The target is the cellobiose-specific IIB component of a PTS system from the Terrabacteria group.

Target sequence: MKIMLVCNAGVSTSIVVKKMQDFAAKQNIEATIEAVPTADAINRTADWDVILLGPQVAFYLDRYKEAVNNQKPVAAINTRDYGMANGEAILNIAIKLIENFGK

Starting minibinder sequence: SLRDAMIDVLDELIDLAANSDDMARIEELLDEFESILSQYIAENGPEAFNPDSDDGQIIIIKQGMYLDTRALYIRRFFN

Here is the predicted structure of the unmutated complex.
Amino acid sequence: MKIMLVCNAGVSTSIVVKKMQDFAAKQNIEATIEAVPTADAINRTADWDVILLGPQVAFYLDRYKEAVNNQKPVAAINTRDYGMANGEAILNIAIKLIENFGK
Amino acid sequence: SLRDAMIDVLDELIDLAANSDDMARIEELLDEFESILSQYIAENGPEAFNPDSDDGQIIIIKQGMYLDTRALYIRRFFN
Repeated sequence: MKIMLVCNAGVSTSIVVKKMQDFAAKQNIEATIEAVPTADAINRTADWDVILLGPQVAFYLDRYKEAVNNQKPVAAINTRDYGMANGEAILNIAIKLIENFGK
Repeated sequence: SLRDAMIDVLDELIDLAANSDDMARIEELLDEFESILSQYIAENGPEAFNPDSDDGQIIIIKQGMYLDTRALYIRRFFN
């Protein structure tokens, strides 16, 4: 599965991505996870299965839903999961969003 | 805890910086986060931002969330 994490180009987002990648590897989950700055991410939505917004850019939620024409899940990461670097919780939400999309 | 307090402040600050015109309240939250972070650094010393520890990584993330949100606030109101 391919997960885009939309960020504001901060070093902190790399830590969150790494935590998600580490959990995926532990569980033998095939996942491609990339942090993409907001300036670039809106034009690159086609190649991804799910779009996750960091909480500090959650105000872009409606723009990203429009950009994907509601053909894939878009969600904001909650502040506590992101701020705690909870890679497991964030990856599990991404999986559920993909599995439940269109149902 | 100071870490929980940082998250609580960030949650309100992120919402208001994007959605509110109450600059005085936003400035209070910016000041409150800096105060809590300063106290955390004083209590934990040089290890507070250790990128090789889970605790240090969590603080690095919280500071990044704060800086991004402060930048949004400045851009909205000061261009």

None of these binders has been made or assayed, so all structures and effects on binding are computed predictions.

In the first variant, swapping the binder's Arg3 to Ile appears to improve predicted binding. Arg3, in helix 1, has no stable contact with the target, whereas Ile3 rests against the target's Met84. The binder's Ile7 also shifts from target Gly83 to Met84, and binder Asp8 loses its salt bridge with target Arg80. Covering a methionine with aliphatic side chains plausibly outweighs that loss. The variant becomes the running best.

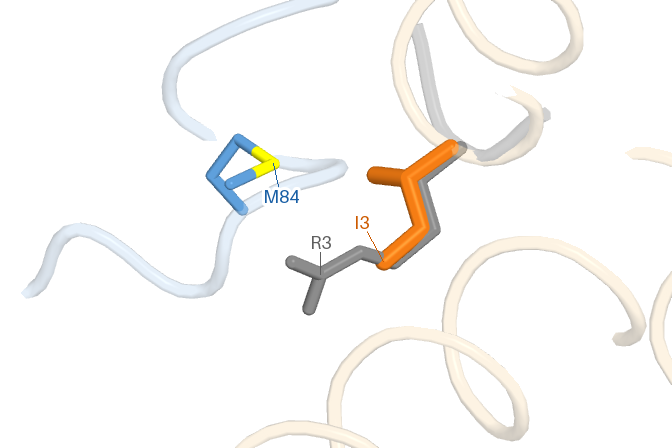
Arg3 to Ile beside target Met84, with the old side chain in gray, the new one in orange and target residues in blue. The close-ups each come from a single predicted structure, whose polar contacts are dashed; the text follows the consensus of the predictions, so the two can differ.

A quick look at Gly64 to Gln, in the binder's helix 3, suggests that it hurts predicted binding badly. The glycine only grazes target Ser12. The glutamine hydrogen-bonds to target Gln56, but the binder as a whole sits differently. In this background a larger residue may be hard to fit without moving the helix, and a new hydrogen bond does not by itself make a better complex. The swap is dropped.

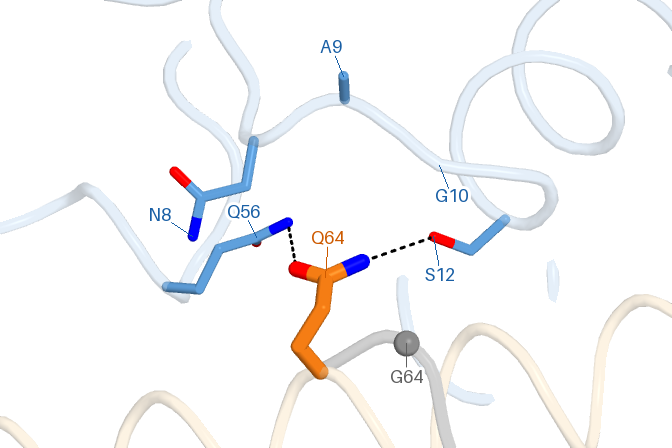
Gly64 to Gln, with target Asn8, Ala9, Gly10, Ser12 and Gln56.

According to the prediction, Ile3 to Phe likely diminishes binding by a wide margin. Where the isoleucine lies against target Met84, the phenylalanine finds no lasting partner, and the binder docks in another way. Both residues are hydrophobic, so the bulk and shape of the ring are the more probable cause. The running best keeps Ile3.

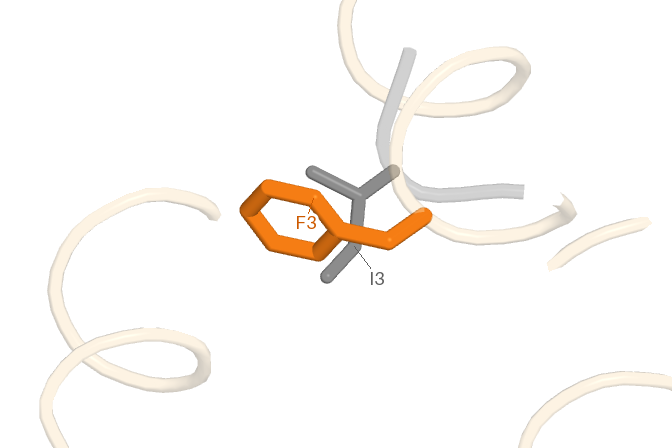
Ile3 to Phe, with the previous binder superimposed on the variant's model and no target residue near enough to draw.

If Ile14 to Leu, Ala18 to His and Leu72 to Tyr are made together, predicted binding goes down. In helix 1, Leu14 keeps the isoleucine's contacts with target Pro55 and Gln56 and adds Thr79, while His18 adds target Gln56 to the alanine's contact with Phe59. In helix 3, Tyr72 meets target Phe59, as the leucine does. Elsewhere, binder Ile7, Ile60 and Ile61 part from target Met84, Ser12 and Val16, respectively. Local gains may therefore come at the expense of the wider fit, although no single swap can be blamed. The set is not adopted.

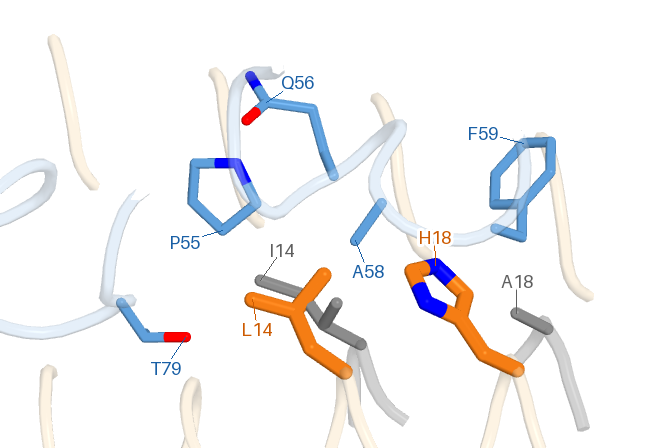
Ile14 to Leu and Ala18 to His, with target Pro55, Gln56, Ala58, Phe59 and Thr79.

Assuming the binder acquires Asp4 to Thr, the complex is expected to be much less stable. Asp4, in helix 1, forms a salt bridge with target Arg80. The uncharged threonine makes no persistent contact, and the binder takes up a different position. This suggests that the charge pair helps to locate helix 1, and Asp4 stays.

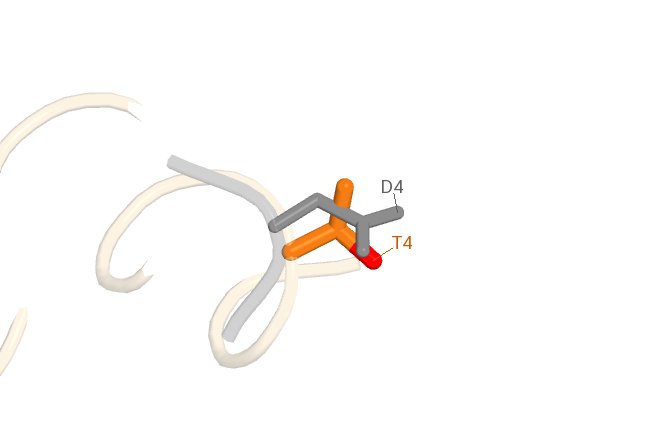
Asp4 to Thr, with the previous binder superimposed on the variant's model and no target residue near enough to draw.

Applied together, Ile7 to Val, Leu10 to Pro and Asp68 to Leu are predicted to be highly detrimental to binding. In the running best, Ile7 lies against target Arg80 and Met84, Leu10 brushes target Thr79, and Asp68 in helix 3 hydrogen-bonds to target Asn8 and Gln56. The variant cannot be placed reliably on the target, so its contacts are unknown. Any of the swaps could contribute: valine has less reach, proline tends to break a helix, and leucine's side chain cannot form hydrogen bonds. All are discarded.

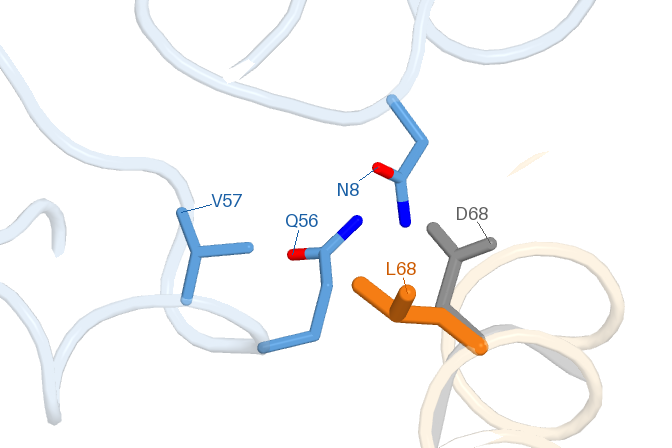
Asp68 to Leu, with the variant overlaid on the earlier design's placement beside target Asn8, Gln56 and Val57.

Gly64 to Ser appears to impair predicted binding severely. The glycine's faint contact with target Ser12 gives way to a complex with no dependable arrangement, leaving no new contacts to explain the result. Since both serine and glutamine fare poorly as lone swaps, this part of helix 3 seems sensitive to an added side chain, at least with its present neighbours. The running best is unchanged.

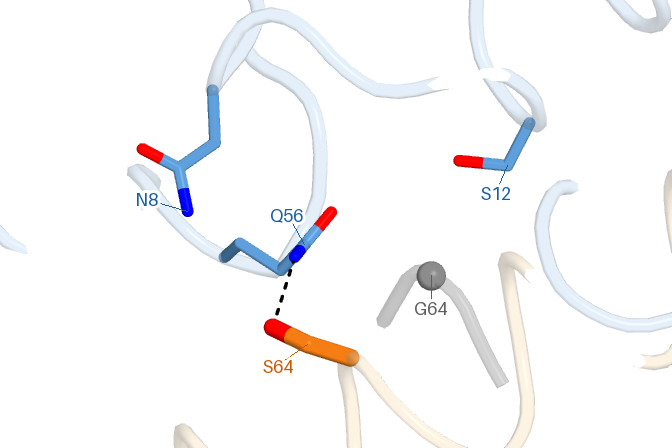
Gly64 to Ser, with target Asn8, Ser12 and Gln56.

At a glance, the combination of Ala18 to His, Lys62 to Leu and Gly64 to Gln seems to help predicted binding. His18 offers target Phe59 a ring in place of a methyl group. In helix 3, Leu62 replaces the lysine's hydrogen bond to the backbone of target Gly83 with nonpolar contact at the same residue, and Gln64 settles against target Ser12, which the glycine only skims. Binder Asp8 regains its salt bridge with target Arg80, and binder Met65 reaches target Pro55. Meanwhile, binder Ile3, Ile14 and Ile60 lose touch with target Met84, Gln56 and Ser12, respectively.

The glutamine that is so damaging alone is thus accommodated here, perhaps because its companions adjust how the helices sit. The gain cannot be assigned to any one swap, and all three enter the running best.

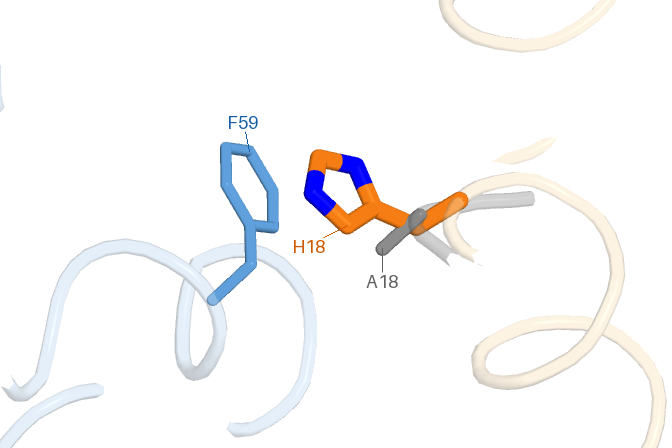
Ala18 to His, with target Phe59.

By the model's account, Ile7 to Met, Ile14 to Val and Gln64 to Arg together likely have little effect on binding. Met7 extends the isoleucine's contacts with target Arg80 and Met84 to Thr79 and Gly83. Val14 touches target Thr79 instead of Pro55, and Arg64 stays on target Ser12. Binder Ile3 and Met65 recover target Met84 and Gly83, respectively, and binder Thr69 hydrogen-bonds to target Gln56. Against this, binder Asp4 loses its salt bridge with target Arg80, and binder Asp11 loses both its hydrogen bond and its packing with target Thr79. The gains and losses may cancel, and the swaps are not kept.

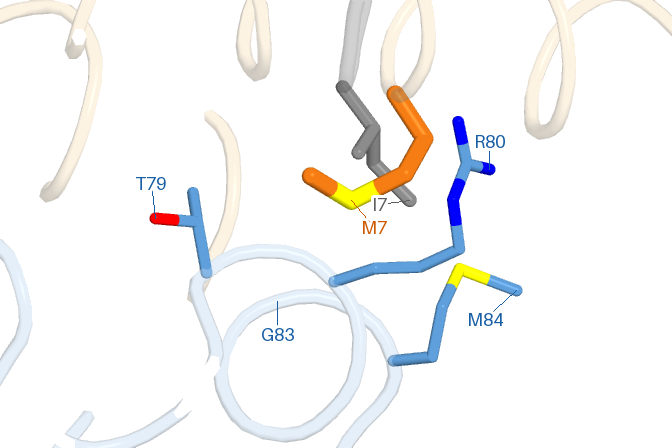
Ile7 to Met, with target Thr79, Arg80, Gly83 and Met84.

If Ile7 is swapped to Leu, predicted binding stays about where it is. The leucine keeps the contacts with target Arg80 and Met84 and adds Gly83, while binder Met65 exchanges target Pro55 for Gly83. Position 7 seems to accept nonpolar side chains of similar size with little regard to branching. The running best retains Ile7.

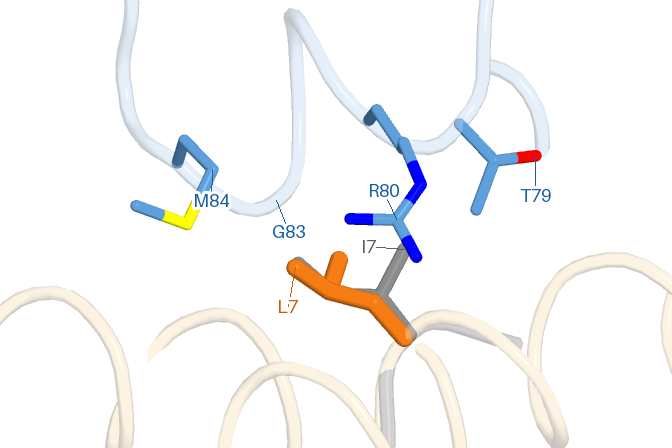
Ile7 to Leu, with target Thr79, Arg80, Gly83 and Met84.

Should the binder acquire Leu72 to Tyr alone, the complex is expected to be more stable. In the running best, Leu72 no longer has a consistent contact with the target, but the longer tyrosine reaches target Phe59, plausibly benefiting from contact between aromatic rings. Binder Met65 also gains target Thr79 and Gly83. This swap belongs to the unfavorable set tried earlier with Leu14, which shows that a combination can conceal a swap that helps in another background. Tyr72 joins the running best.

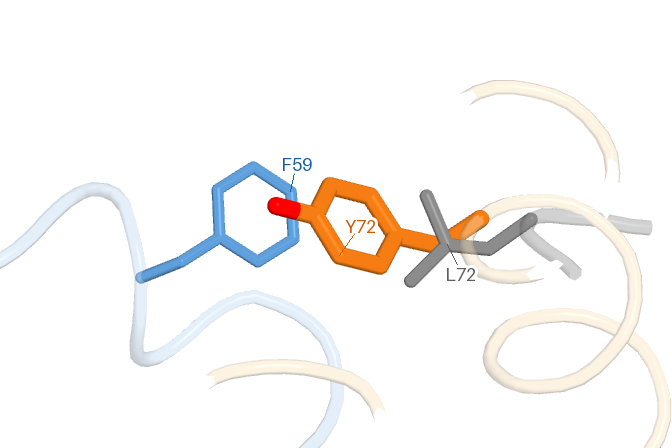
Leu72 to Tyr, with target Phe59.

Applied to this binder, Met23 to Ile, Ser38 to Asp and Asp54 to Glu are predicted to be roughly neutral for binding. Positions 23 and 38, in helix 2, do not engage the target before or after. Asp54, in helix 3, forms a salt bridge with target Lys19 that the longer glutamate does not maintain. The bridge may contribute little, as is common for charge pairs exposed to water. None of the swaps is carried forward.

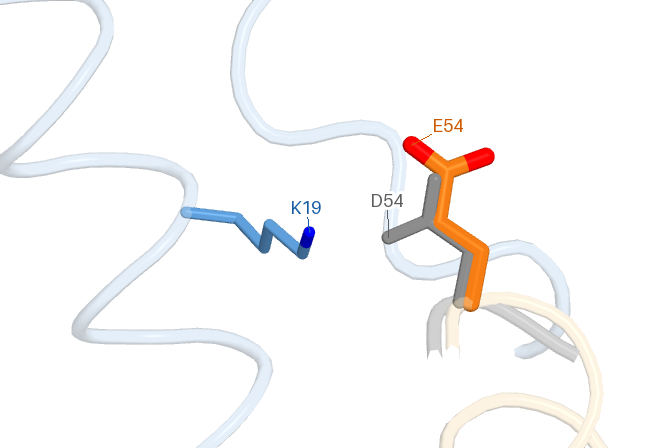
Asp54 to Glu, with target Lys19.

Ile14 to Leu, now on its own, appears to have no appreciable effect on predicted binding. Either isomer sits against target Pro55, presumably supplying similar nonpolar surface to its ring. Binder Met65 loses its packing with target Gly83, as does binder Asp68 with target Asn8, at no evident cost. Ile14 remains.

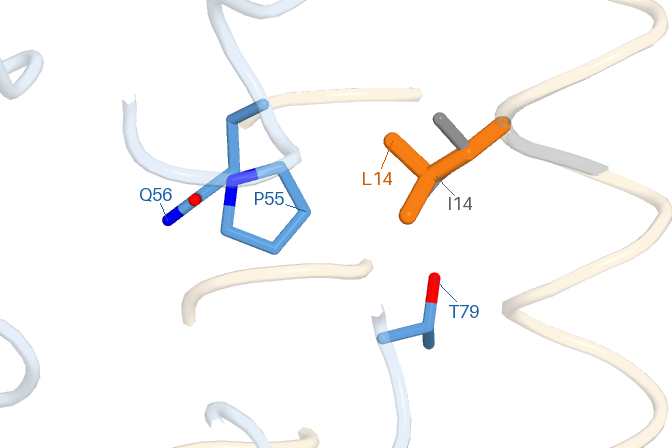
Ile14 to Leu, with target Pro55, Gln56 and Thr79.

On a quick reading, the set of Asp54 to Glu, Ile61 to Tyr and Met65 to Phe seems to hurt predicted binding greatly. Ile61, in helix 3, nestles among target Ser12, Ile15, Tyr82, Gly83 and Ala85. The tyrosine keeps these partners and adds target Val16 and a hydrogen bond to the backbone of target Tyr82. Phe65 adds target Pro55 and Gln56 to the methionine's contacts with Thr79, Tyr82 and Gly83, and binder Asp68 makes new interactions with target Asn8, Gly10 and Val11.

The early part of helix 3, however, lets go. Binder Glu54 lacks the bridge to target Lys19, binder Gln57 loses target Ile15 and Lys19, and binder Ile58 loses target Met84. Because Glu54 is tolerated in an earlier variant, the likelier explanation is that one or both aromatic rings lever this stretch away. The variant is set aside.

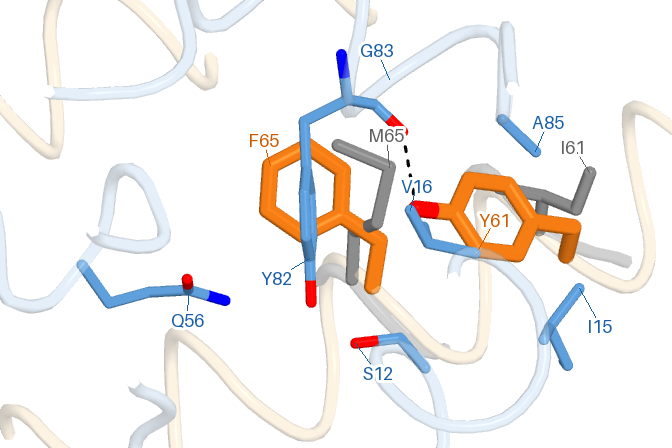
Ile61 to Tyr and Met65 to Phe, with the previous binder superimposed on the variant's model beside target Ser12, Ile15, Val16, Gln56, Tyr82, Gly83 and Ala85.

Judging from the prediction, Asp11 to Glu in helix 1 likely leaves binding much the same. The aspartate both touches and hydrogen-bonds to target Thr79, whereas the glutamate only touches it. That hydrogen bond therefore seems dispensable, but the swap offers no advantage and Asp11 is kept.

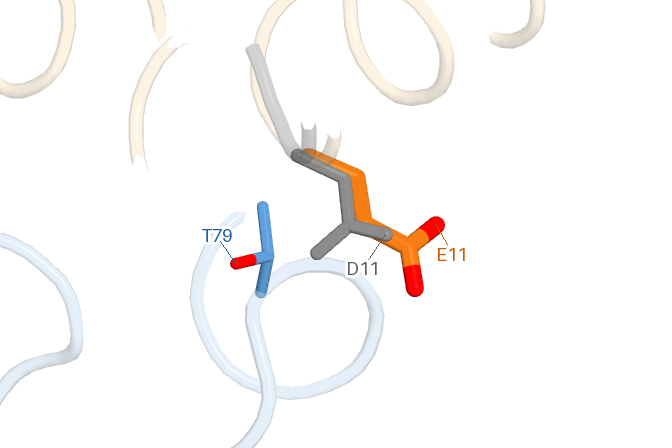
Asp11 to Glu, with target Thr79.

If Arg75 in helix 3 is swapped to Ile, predicted binding holds about level. Neither side chain makes sustained contact with the target, which probably explains why removing the charge matters so little. The running best keeps Arg75.

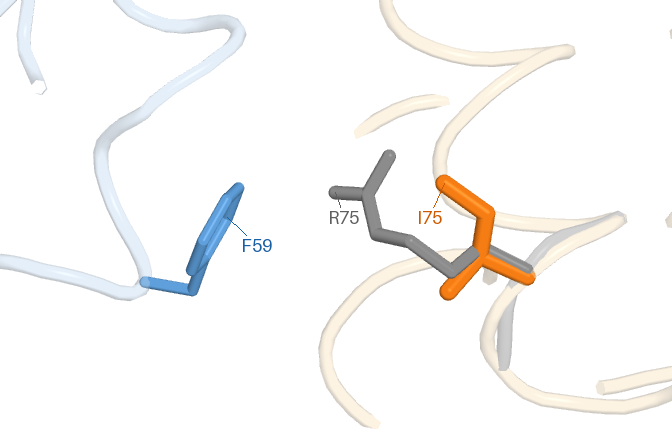
Arg75 to Ile, with target Phe59.

The best design overall carries Arg3 to Ile, Ala18 to His, Lys62 to Leu, Gly64 to Gln and Leu72 to Tyr. It is predicted to bind far better than the starting design, and its interface is modelled with confidence.

Final sequence: SLIDAMIDVLDELIDLAHNSDDMARIEELLDEFESILSQYIAENGPEAFNPDSDDGQIIIILQQMYLDTRAYYIRRFFN

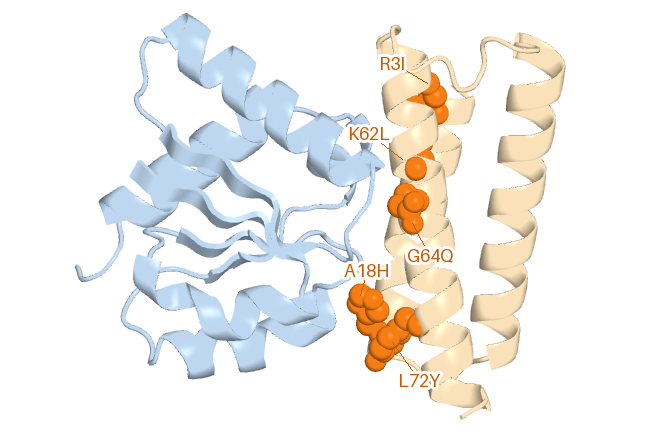
The whole final complex, with the target in pale blue, the binder in pale orange and the side chains that differ from the start as orange spheres.

The predictions favor a binder that presents helices 1 and 3 to this target, with medium-sized nonpolar side chains at the heart of the interface. Binder Ile7, Ile58, Ile61, Leu62 and Met65 cover the target's stretch from Thr79 to Ala85, binder Ile60 and Ile61 meet target Ile15, and binder Ile14 meets target Pro55. Leucine serves about equally well at position 7 or 14. Beside target Phe59, the favored design has rings, with direct support for Tyr72 and support for His18 only in combination. Isoleucine is preferred to arginine or phenylalanine at binder position 3, although its contact with target Met84 does not persist in the final complex.

Among polar contacts, the predictions favor keeping binder Asp4 opposite target Arg80, where binder Asp8 joins it. The best design also retains hydrogen bonds from its Gln57 to target Lys19 and from its Asp68 to target Gln56, though neither is tested in isolation. The binder's Asp11 hydrogen bond and Asp54 salt bridge look less important, and the swaps in helix 2 and at position 75 bring no evident gain. The predictions argue against phenylalanine at binder position 3, paired aromatic residues at 61 and 65, and the combination of Val7, Pro10 and Leu68. They also argue against replacing Gly64 on its own, since glutamine there is favored only in the company of His18 and Leu62.